The target is an ArsR family transcriptional regulator from Marinicaulis, or possibly one domain of it. The site approached here is formed mainly by helices near the two ends of its chain, and the binder is a helical miniprotein of 86 residues.

Target sequence: MKVMAKPLPIEDLKDNAEDVSALLKTLSHANRLMIACALTEGEKNVSEIAAEVDAPQPHLSRDLGRLRAAGLVKARRESKNVYYSLADDRLPSLVGALCAAFGPKSKQPRKGDRS

Starting binder sequence: SEEDEELLKIPLSEEEMEEILEKMSKVVKLFERIVKEEGAEALNEEVAQKIKEQAEETDLSPHQKARLKRFIEPFFKNYKEQLRNQ

Predicted starting complex, target first:
């Protein structure tokens, strides 16, 4: 199978429902970007994500909801646990680059974050 | 480098963010086009360097350019790695 026949996931993520700009805009919020960054390594439950991004769970749940509604993450239920992952195997390239551009040394460490 | 790191600390206005996101989207589409038309092997470091040079020639502000350049290299590396693992 040719690599050419498999376009970059960003353009085809939602069967032409959204474009790259809308996805990038959703991820340009600091908390949501940090969550997506944590998921580039693989699926995680809410507790694992909360520990990694150092965020209170009520805020985390809201941001996970927004990411899911935007088609950036998906949820898998297993018994009483919910595991989150990036919605498409091809998203890690985009998300990783955003983490580099806005992440650790270029994070949005804005004062007045939750005021 | 050190100058770029200071530029990366500057917050982006909403308008500046929209401008850089548009450029990032075009960079992604350009890499996609290269792979679609020439195959994954055409996606090499010379191409990535040329795209970074094109980013420097844009009308963006210096702190927008710093972020755009910081996006391009990791996207190139991550995308190339993904294609290899498929």
């Amino acid at each position: 199978m040719k690599v050419m026949a498999k376009p970059l996931p960003i353009e085809d993520l939602k069967d032409n429902a959204e474009d790259v700009s809308a996805l990038l805009k959703t991820l340009s919020h600091a908390n949501r970007l940090m969550i997506a960054c944590a998921l580039t390594e693989g699926e995680k439950n809410v507790s694992e994500i909360a520990a990694e991004v150092d965020a209170p769970q009520p805020h985390l749940s809201r941001d996970l909801g927004r990411l899911r509604a935007a088609g950036l993450v998906k949820a898998r239920r297993e018994s009483k646990n919910v595991y989150y992952s990036l919605a498409d195997d091809r998203l890690p390239s985009l998300v990783g680059a955003l983490c580099a551009a806005f992440g650790p040394k270029s994070k949005q460490p804005r004062k007045g974050d939750r005021s | 480098s050190e100058e770029d790191e200071e530029l990366l600390k500057i917050p982006l206005s909403e308008e500046e963010m929209e401008e850089i996101l548009e450029k990032m989207s075009k960079v992604v589409k350009l890499f996609e086009r290269i792979v679609k038309e020439e195959g994954a092997e055409a996606l090499n470091e010379e191409v990535a360097q040329k795209i970074k040079e094109q980013a420097e020639e844009t009308d963006l502000s210096p702190h927008q350019k710093a972020r755009l350049k910081r996006f391009i290299e990791p996207f190139f590396k991550n995308y190339k790695e993904q294609l290899r693992n498929q």

At the outset, the binder's second helix lies along target V20, L24, K25 and S28, while its fourth helix follows the target from D89 to F102. Each round makes one or more swaps in the parent, the best design so far, and compares the variant with it. All structures and effects on binding described here come from computer prediction, and none from a laboratory test.

Round 1 makes R70→Q and Y79→M, and the model suggests that they leave affinity for the target lower than before. In the parent, binder R70 rests against target A100 and A101 and hydrogen-bonds to the A100 backbone, while binder Y79 only grazes target S93. The shorter glutamine may fail to reach that backbone, but the variant cannot be placed reliably and neither swap is tested alone. The starting design remains the parent.

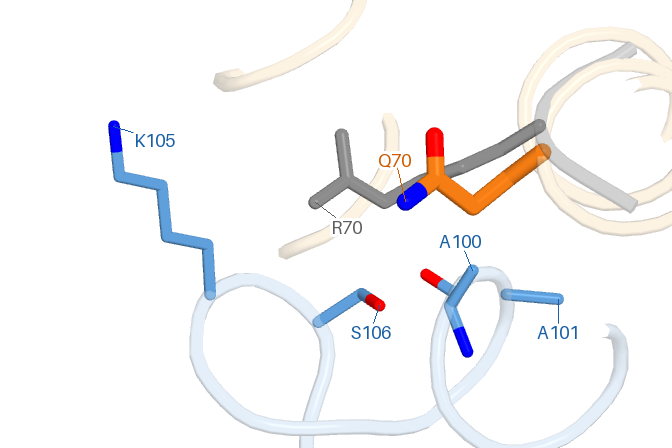
R70→Q on the parent's pose near target A100 and A101, with the old side chain gray, the new one orange and target residues blue. Throughout, dashed lines are the polar contacts of just the one model drawn; the text counts only contacts that most of the models share.

Round 2 makes P11→N, which is predicted to weaken binding greatly. Binder P11 sits in a loop with no lasting hold on the target, and the variant has no dependable pose, so contacts do not explain the loss. Proline restricts the backbone and may help position its neighbor L12, which touches target F102. The proline stays.

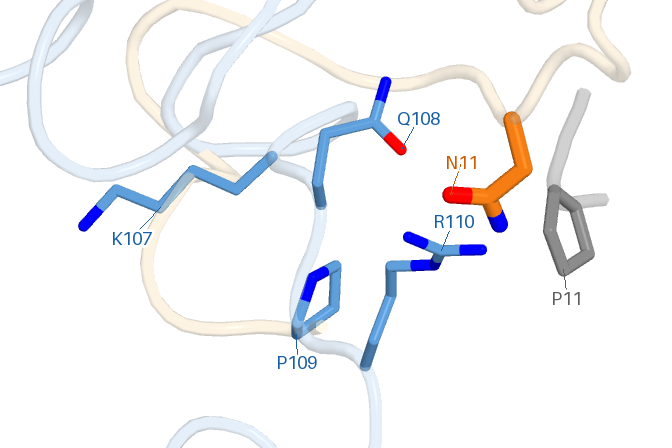
P11→N on the parent's pose, with target K107, Q108, P109 and R110.

When S25→G and K29→V are introduced in round 3, the modelled complex is tighter. Both lie in the binder's second helix. S25 leans on target V20, whereas the glycine only skims target A17, V20, S21 and L24. K29 has no stable partner, but the valine meets target L13, N16 and A17, and binder K26 now reaches target A17 too. Removing one side chain and making another compact and nonpolar plausibly lets the helices fit more closely. Both swaps are carried forward.

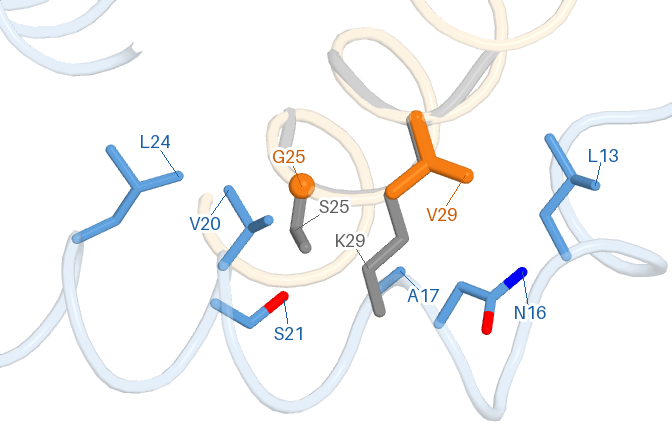
K29→V and S25→G, with the old binder on the new pose, beside target L13, N16, A17 and V20.

In round 4, the E22→T, M24→E variant is expected to bind far less strongly. In the parent's second helix, E22 makes a backbone hydrogen bond with target S21, and M24 lies against target F102. No trustworthy pose emerges for the variant. The likelier culprit is glutamate at 24, since a charge is costly to bury beside an aromatic ring, although threonine also suits a helix poorly. Neither swap is kept.

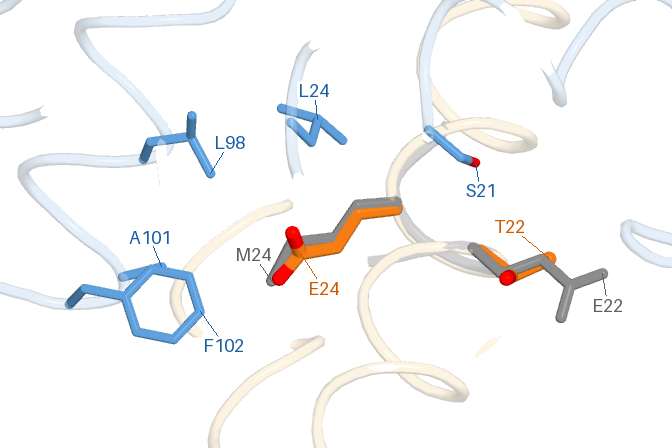
M24→E and E22→T on the parent's pose, near target S21, L24 and F102.

Under E5→D, L21→I and E38→A in round 5, predicted binding is essentially unaffected. Isoleucine at binder position 21 keeps the leucine's contacts with target L24 and K25, suggesting that either nonpolar shape can serve. Position 5 is free of the target in both forms, and alanine at 38 gives up a contact with target V3 at no evident cost. The parent is retained.

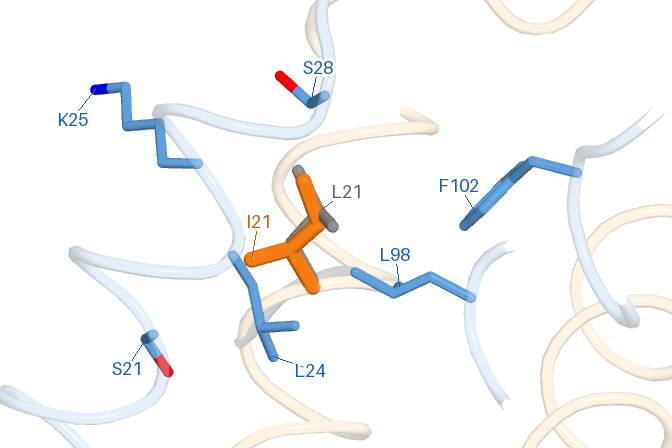
L21→I beside target S21, L24, K25 and S28.

Round 6 combines V28→R, R33→L and Q54→E, and the model puts affinity lower than before. Binder V28 sits against target V20, while the arginine reaches target L94 and brings its positive charge close to target R90, where repulsion is likely. The swap at 33 loosens contact with target L8. In the third helix, the swap at 54 trades contact with target P7 for a light brush along target L8 to I10. Any of these could contribute, and all are dropped.

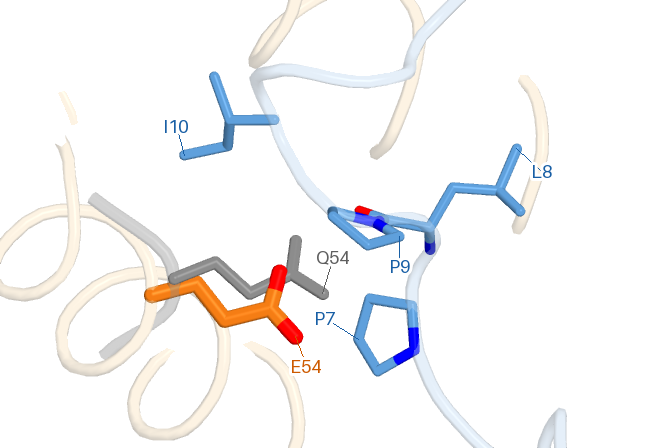
Q54→E near target P7, L8, P9 and I10.

In round 7, K50→W and Q82→N are predicted to weaken binding. Binder K50 touches target P7, and the tryptophan adds target M4. Binder Q82 hydrogen-bonds to target S93 and the D89 backbone, but asparagine, one carbon shorter, hardly reaches them. Binder V29 and L30 also lose contact with target L13 and L8, respectively. The bulky ring may disturb the fit there, though its effect cannot be separated from that of the lost bonds. The parent stands.

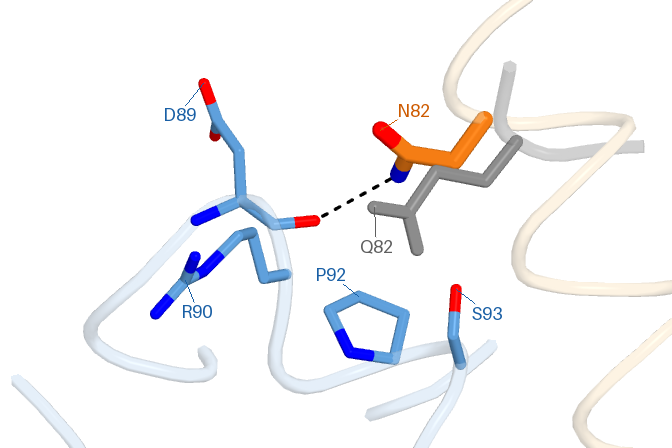
Q82→N near target D89, R90, P92 and S93.

When E22→D, K26→R and N78→L are introduced in round 8, the computed complex is tighter. Aspartate at 22 preserves the backbone bond with target S21. Arginine at 26 keeps the lysine's salt bridge to target E11 and adds contact with target L13 and hydrogen bonds to the backbone of target I10 and E11, despite the like charge of target K14 nearby. Its guanidinium group can donate bonds in several directions, which suits exposed carbonyls. In the fourth helix, leucine at 78 extends the contact from target S93 to G96, where the absent side chain leaves room. The swaps share the credit and all enter the parent.

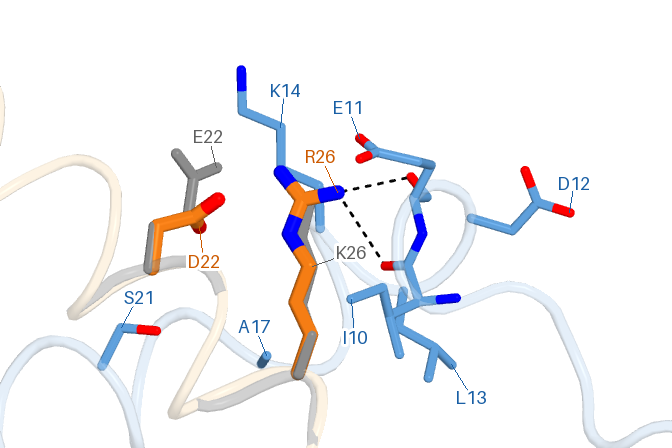
K26→R and E22→D beside target I10, E11, L13, K14 and S21.

The S61→A variant of round 9 is expected to bind about as strongly as the parent. Neither serine nor alanine in this binder loop engages the target, so the hydroxyl appears dispensable. With nothing gained, the swap is set aside.

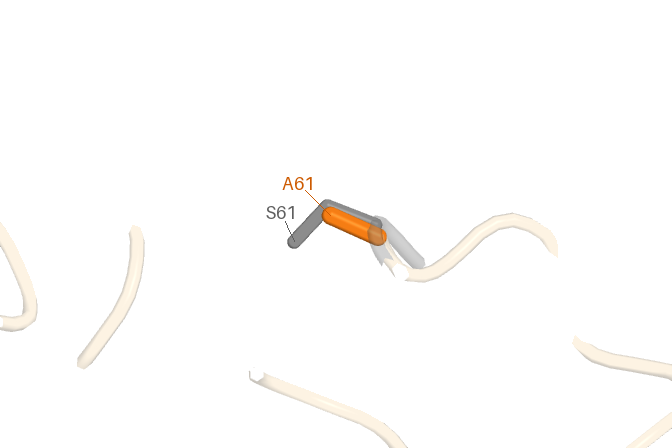
S61→A, with no target residue close enough to be drawn.

Under K50→E in round 10, modelled binding is much the same. The glutamate keeps the binder's contact with target P7 and forms a salt bridge with target K6. An exposed charge pair often yields little, because both partners give up favorable contact with water, and that may apply here. The parent keeps K50.

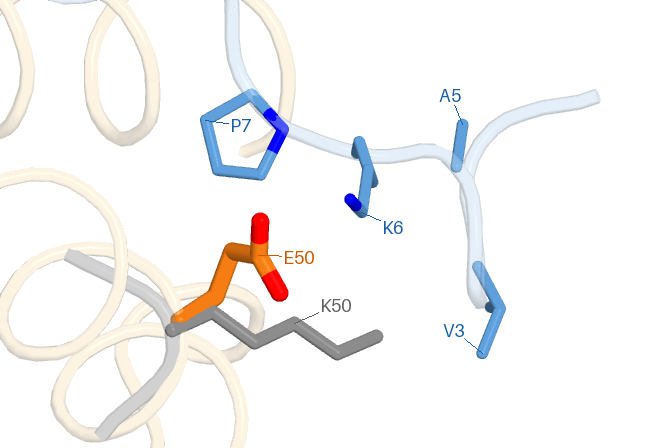
K50→E near target A5, K6 and P7.

Round 11 makes E18→D and P74→A, and the model suggests that affinity ends up higher than before. Aspartate at binder position 18 keeps the salt bridge to target K25 with less side-chain contact. Binder P74 touches target A97 and A100, and the alanine touches only A97, so added contact at these positions does not explain the gain. Proline lacks the amide hydrogen needed within a helix, and alanine may steady the fourth helix while remaining small. That is an inference from a paired change, and both swaps are carried forward.

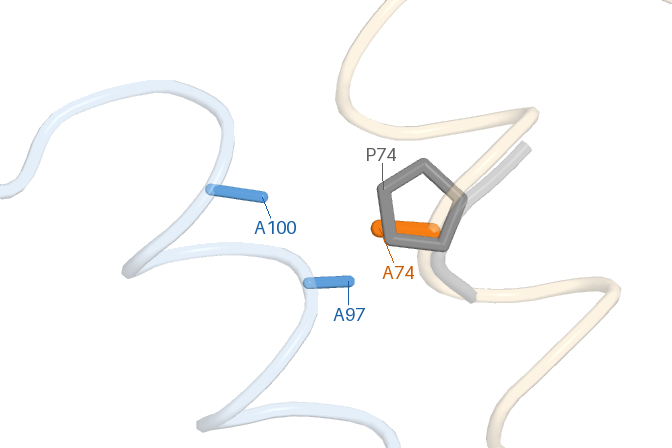
P74→A facing target A97 and A100.

In round 12, K23→M and L78→I are predicted to leave binding about unchanged. Methionine at binder position 23 exchanges a salt bridge with target E11 for nonpolar contact with target I10. Isoleucine at 78 still covers target S93 and G96 but lacks the backbone bond to S93. Binder R26 loses its bridge to target E11 as binder D22 gains one to target K25. Gains and losses seem to balance, and the parent is unchanged.

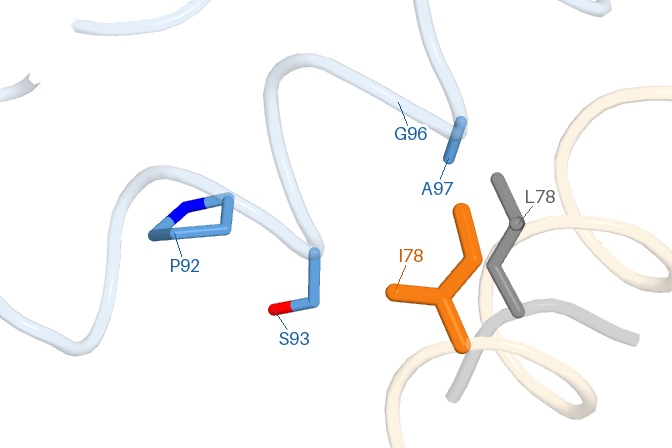
L78→I beside target S93, G96 and A97.

When L8→H, L12→M and E32→Q are introduced in round 13, the predicted complex is scarcely different. In the binder's first helix, position 8 moves from grazing target A101 to grazing target F102 through P104. Methionine at 12 maintains the leucine's contact with target F102. Glutamine at 32 forfeits the salt bridge to target R90, which therefore looks nonessential in this combination. None is adopted.

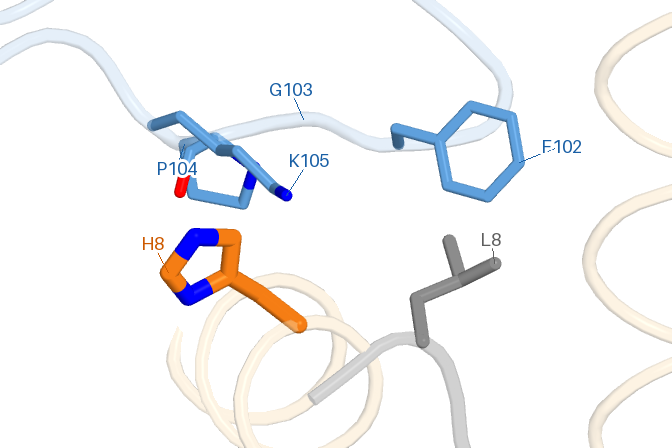
L8→H, with the old binder on the new pose, near target F102, G103 and P104.

The L8→M variant of round 14 is expected to bind about as strongly as the parent. The flexible methionine settles against target A101, which the leucine only brushes, while binder Q54 loses some contact with target I10. A small patch at the rim of the interface apparently adds little, and the leucine stays.

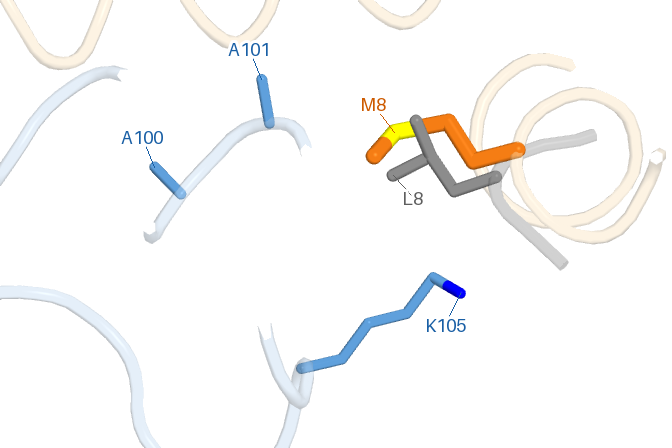
L8→M near target A100, A101 and K105.

Under Q54→K and D59→N in round 15, computed binding is largely unaffected. Binder Q54 touches target I10 and hydrogen-bonds to its backbone, whereas the lysine merely skims target P7. Binder K23 and R26 also lose bonds to target E11, and loop position 59 stays clear of the target. The contacts do not explain why these losses cost so little. The parent is retained.

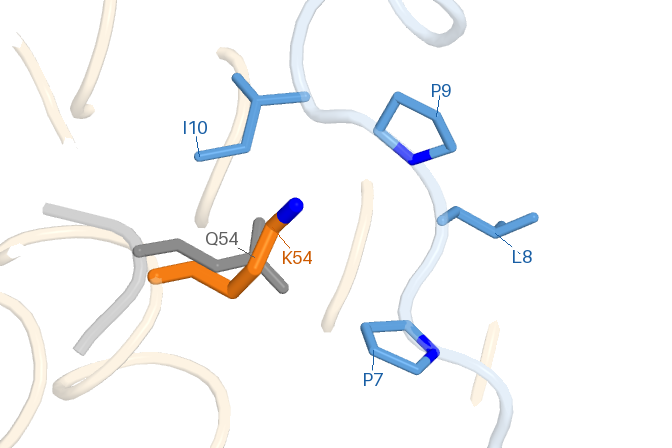
Q54→K near target P7, L8, P9 and I10.

Round 16 makes K9→D and F71→R, and the model suggests that they leave affinity far lower than before. Binder K9 has no regular partner, but F71 in the fourth helix lies against target A97 and L98. These nonpolar side chains offer nothing to compensate an arginine's charge, making that swap the more plausible cause. The variant has no reliable pose in which to check this, and it is discarded.

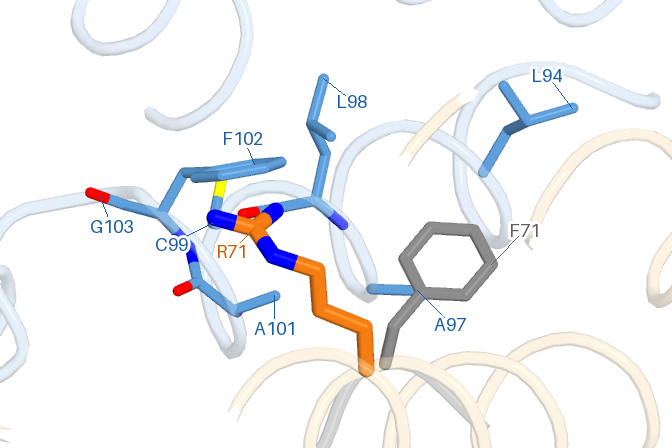
F71→R on the parent's pose, near target L94, A97, L98 and F102.

In round 17, K23→Y is predicted to strengthen binding. The binder's lysine offers a salt bridge to target E11, while the tyrosine hydrogen-bonds to E11 and lies against both it and target I10. Binder R26 loses some contact with target E11, and binder D22 gains a bridge to target K25. Tyrosine seems to serve the nonpolar and acidic neighbors together, where lysine and the earlier methionine each serve only one. This lone swap earns the credit and joins the parent.

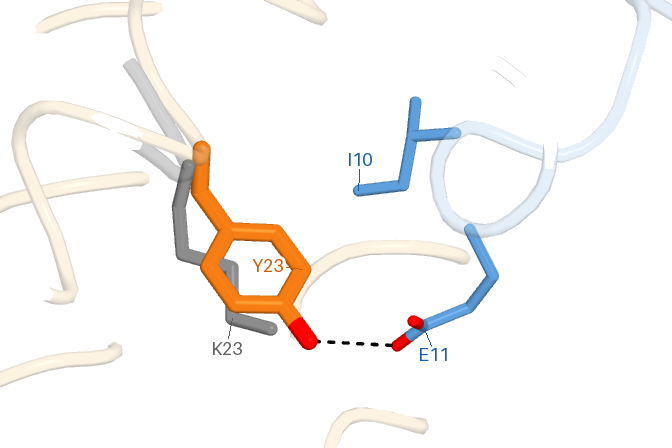
K23→Y beside target I10 and E11.

When E38→L, A48→L and Q82→M are introduced in round 18, the modelled complex is about as tight as before. Neither new leucine engages the target, and binder E38 only grazes target V3 to begin with. Methionine at 82 loses the hydrogen bonds to target D89 and S93. Their loss is tolerated here, which suggests that it may not account for the decline in round 7 by itself. The parent stands.

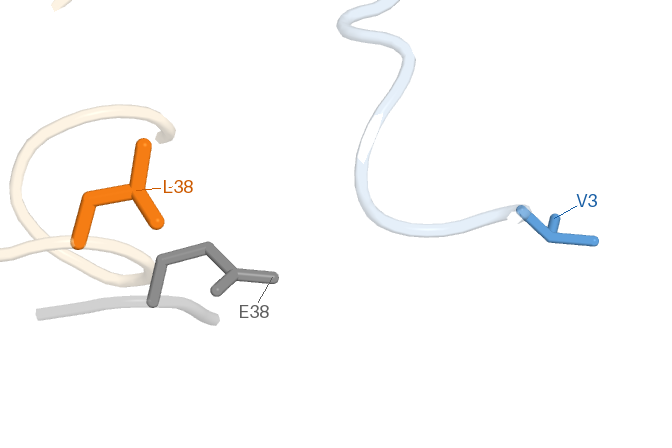
E38→L near target V3.

In round 19, the L21→E, E32→D, A74→Y variant is expected to bind far less strongly. Glutamate at binder position 21 hydrogen-bonds to target S28 but puts a charge against target L24, where leucine and isoleucine both fit. Aspartate at 32 loses the bridge to target R90, a loss tolerated with glutamine. Tyrosine at 74 touches target A100 as well as A97 and may crowd the helices, and binder V28 loses contact with target L94. Buried charge and excess bulk are both plausible causes, and all three swaps are dropped.

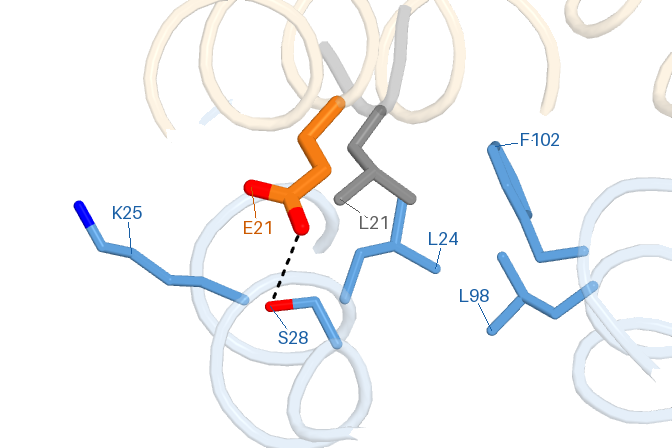
L21→E near target L24, K25, S28, L98 and F102.

The best design is therefore the one from round 17, carrying E18→D, E22→D, K23→Y, S25→G, K26→R, K29→V, P74→A and N78→L. It is predicted to bind far better than the starting design, and its interface is modelled with confidence.

Final binder sequence: SEEDEELLKIPLSEEEMDEILDYMGRVVVLFERIVKEEGAEALNEEVAQKIKEQAEETDLSPHQKARLKRFIEAFFKLYKEQLRNQ

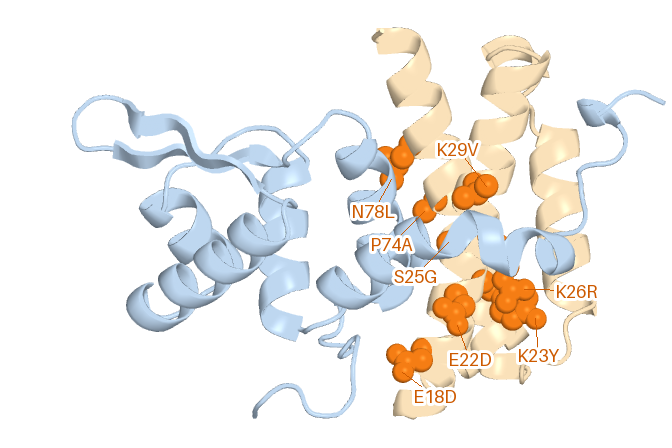
The whole final complex, with the target pale blue, the binder pale orange and side chains that differ from the start as orange spheres.

The predictions favor a binder whose second and fourth helices present a nonpolar face to this target. Binder L21, M24, V28, F71 and F75 cover target V20, L24, L94, A97, L98 and F102, with L12, M17 and I20 also meeting F102. Where the helices approach closely, the favored side chains are small, as in G25, V29 and A74, and leucine or isoleucine at 78 suits target S93 and G96.

Around that core, the model prefers side chains that combine surface contact with hydrogen bonding: tyrosine at 23 and arginine at 26 for target I10 and E11, and probably arginine at 70 for the target A100 backbone. Acidic residues at 18 and 22 complement target K25. Apart from tyrosine at 23, most of these preferences are inferred from grouped swaps.

The predictions argue against replacing P11 with asparagine and, less directly, against charges at binder positions 21, 24, 28 and 71 or large rings at 50 and 74. They show little benefit from an extra exposed salt bridge or from swaps at positions that never reach the target.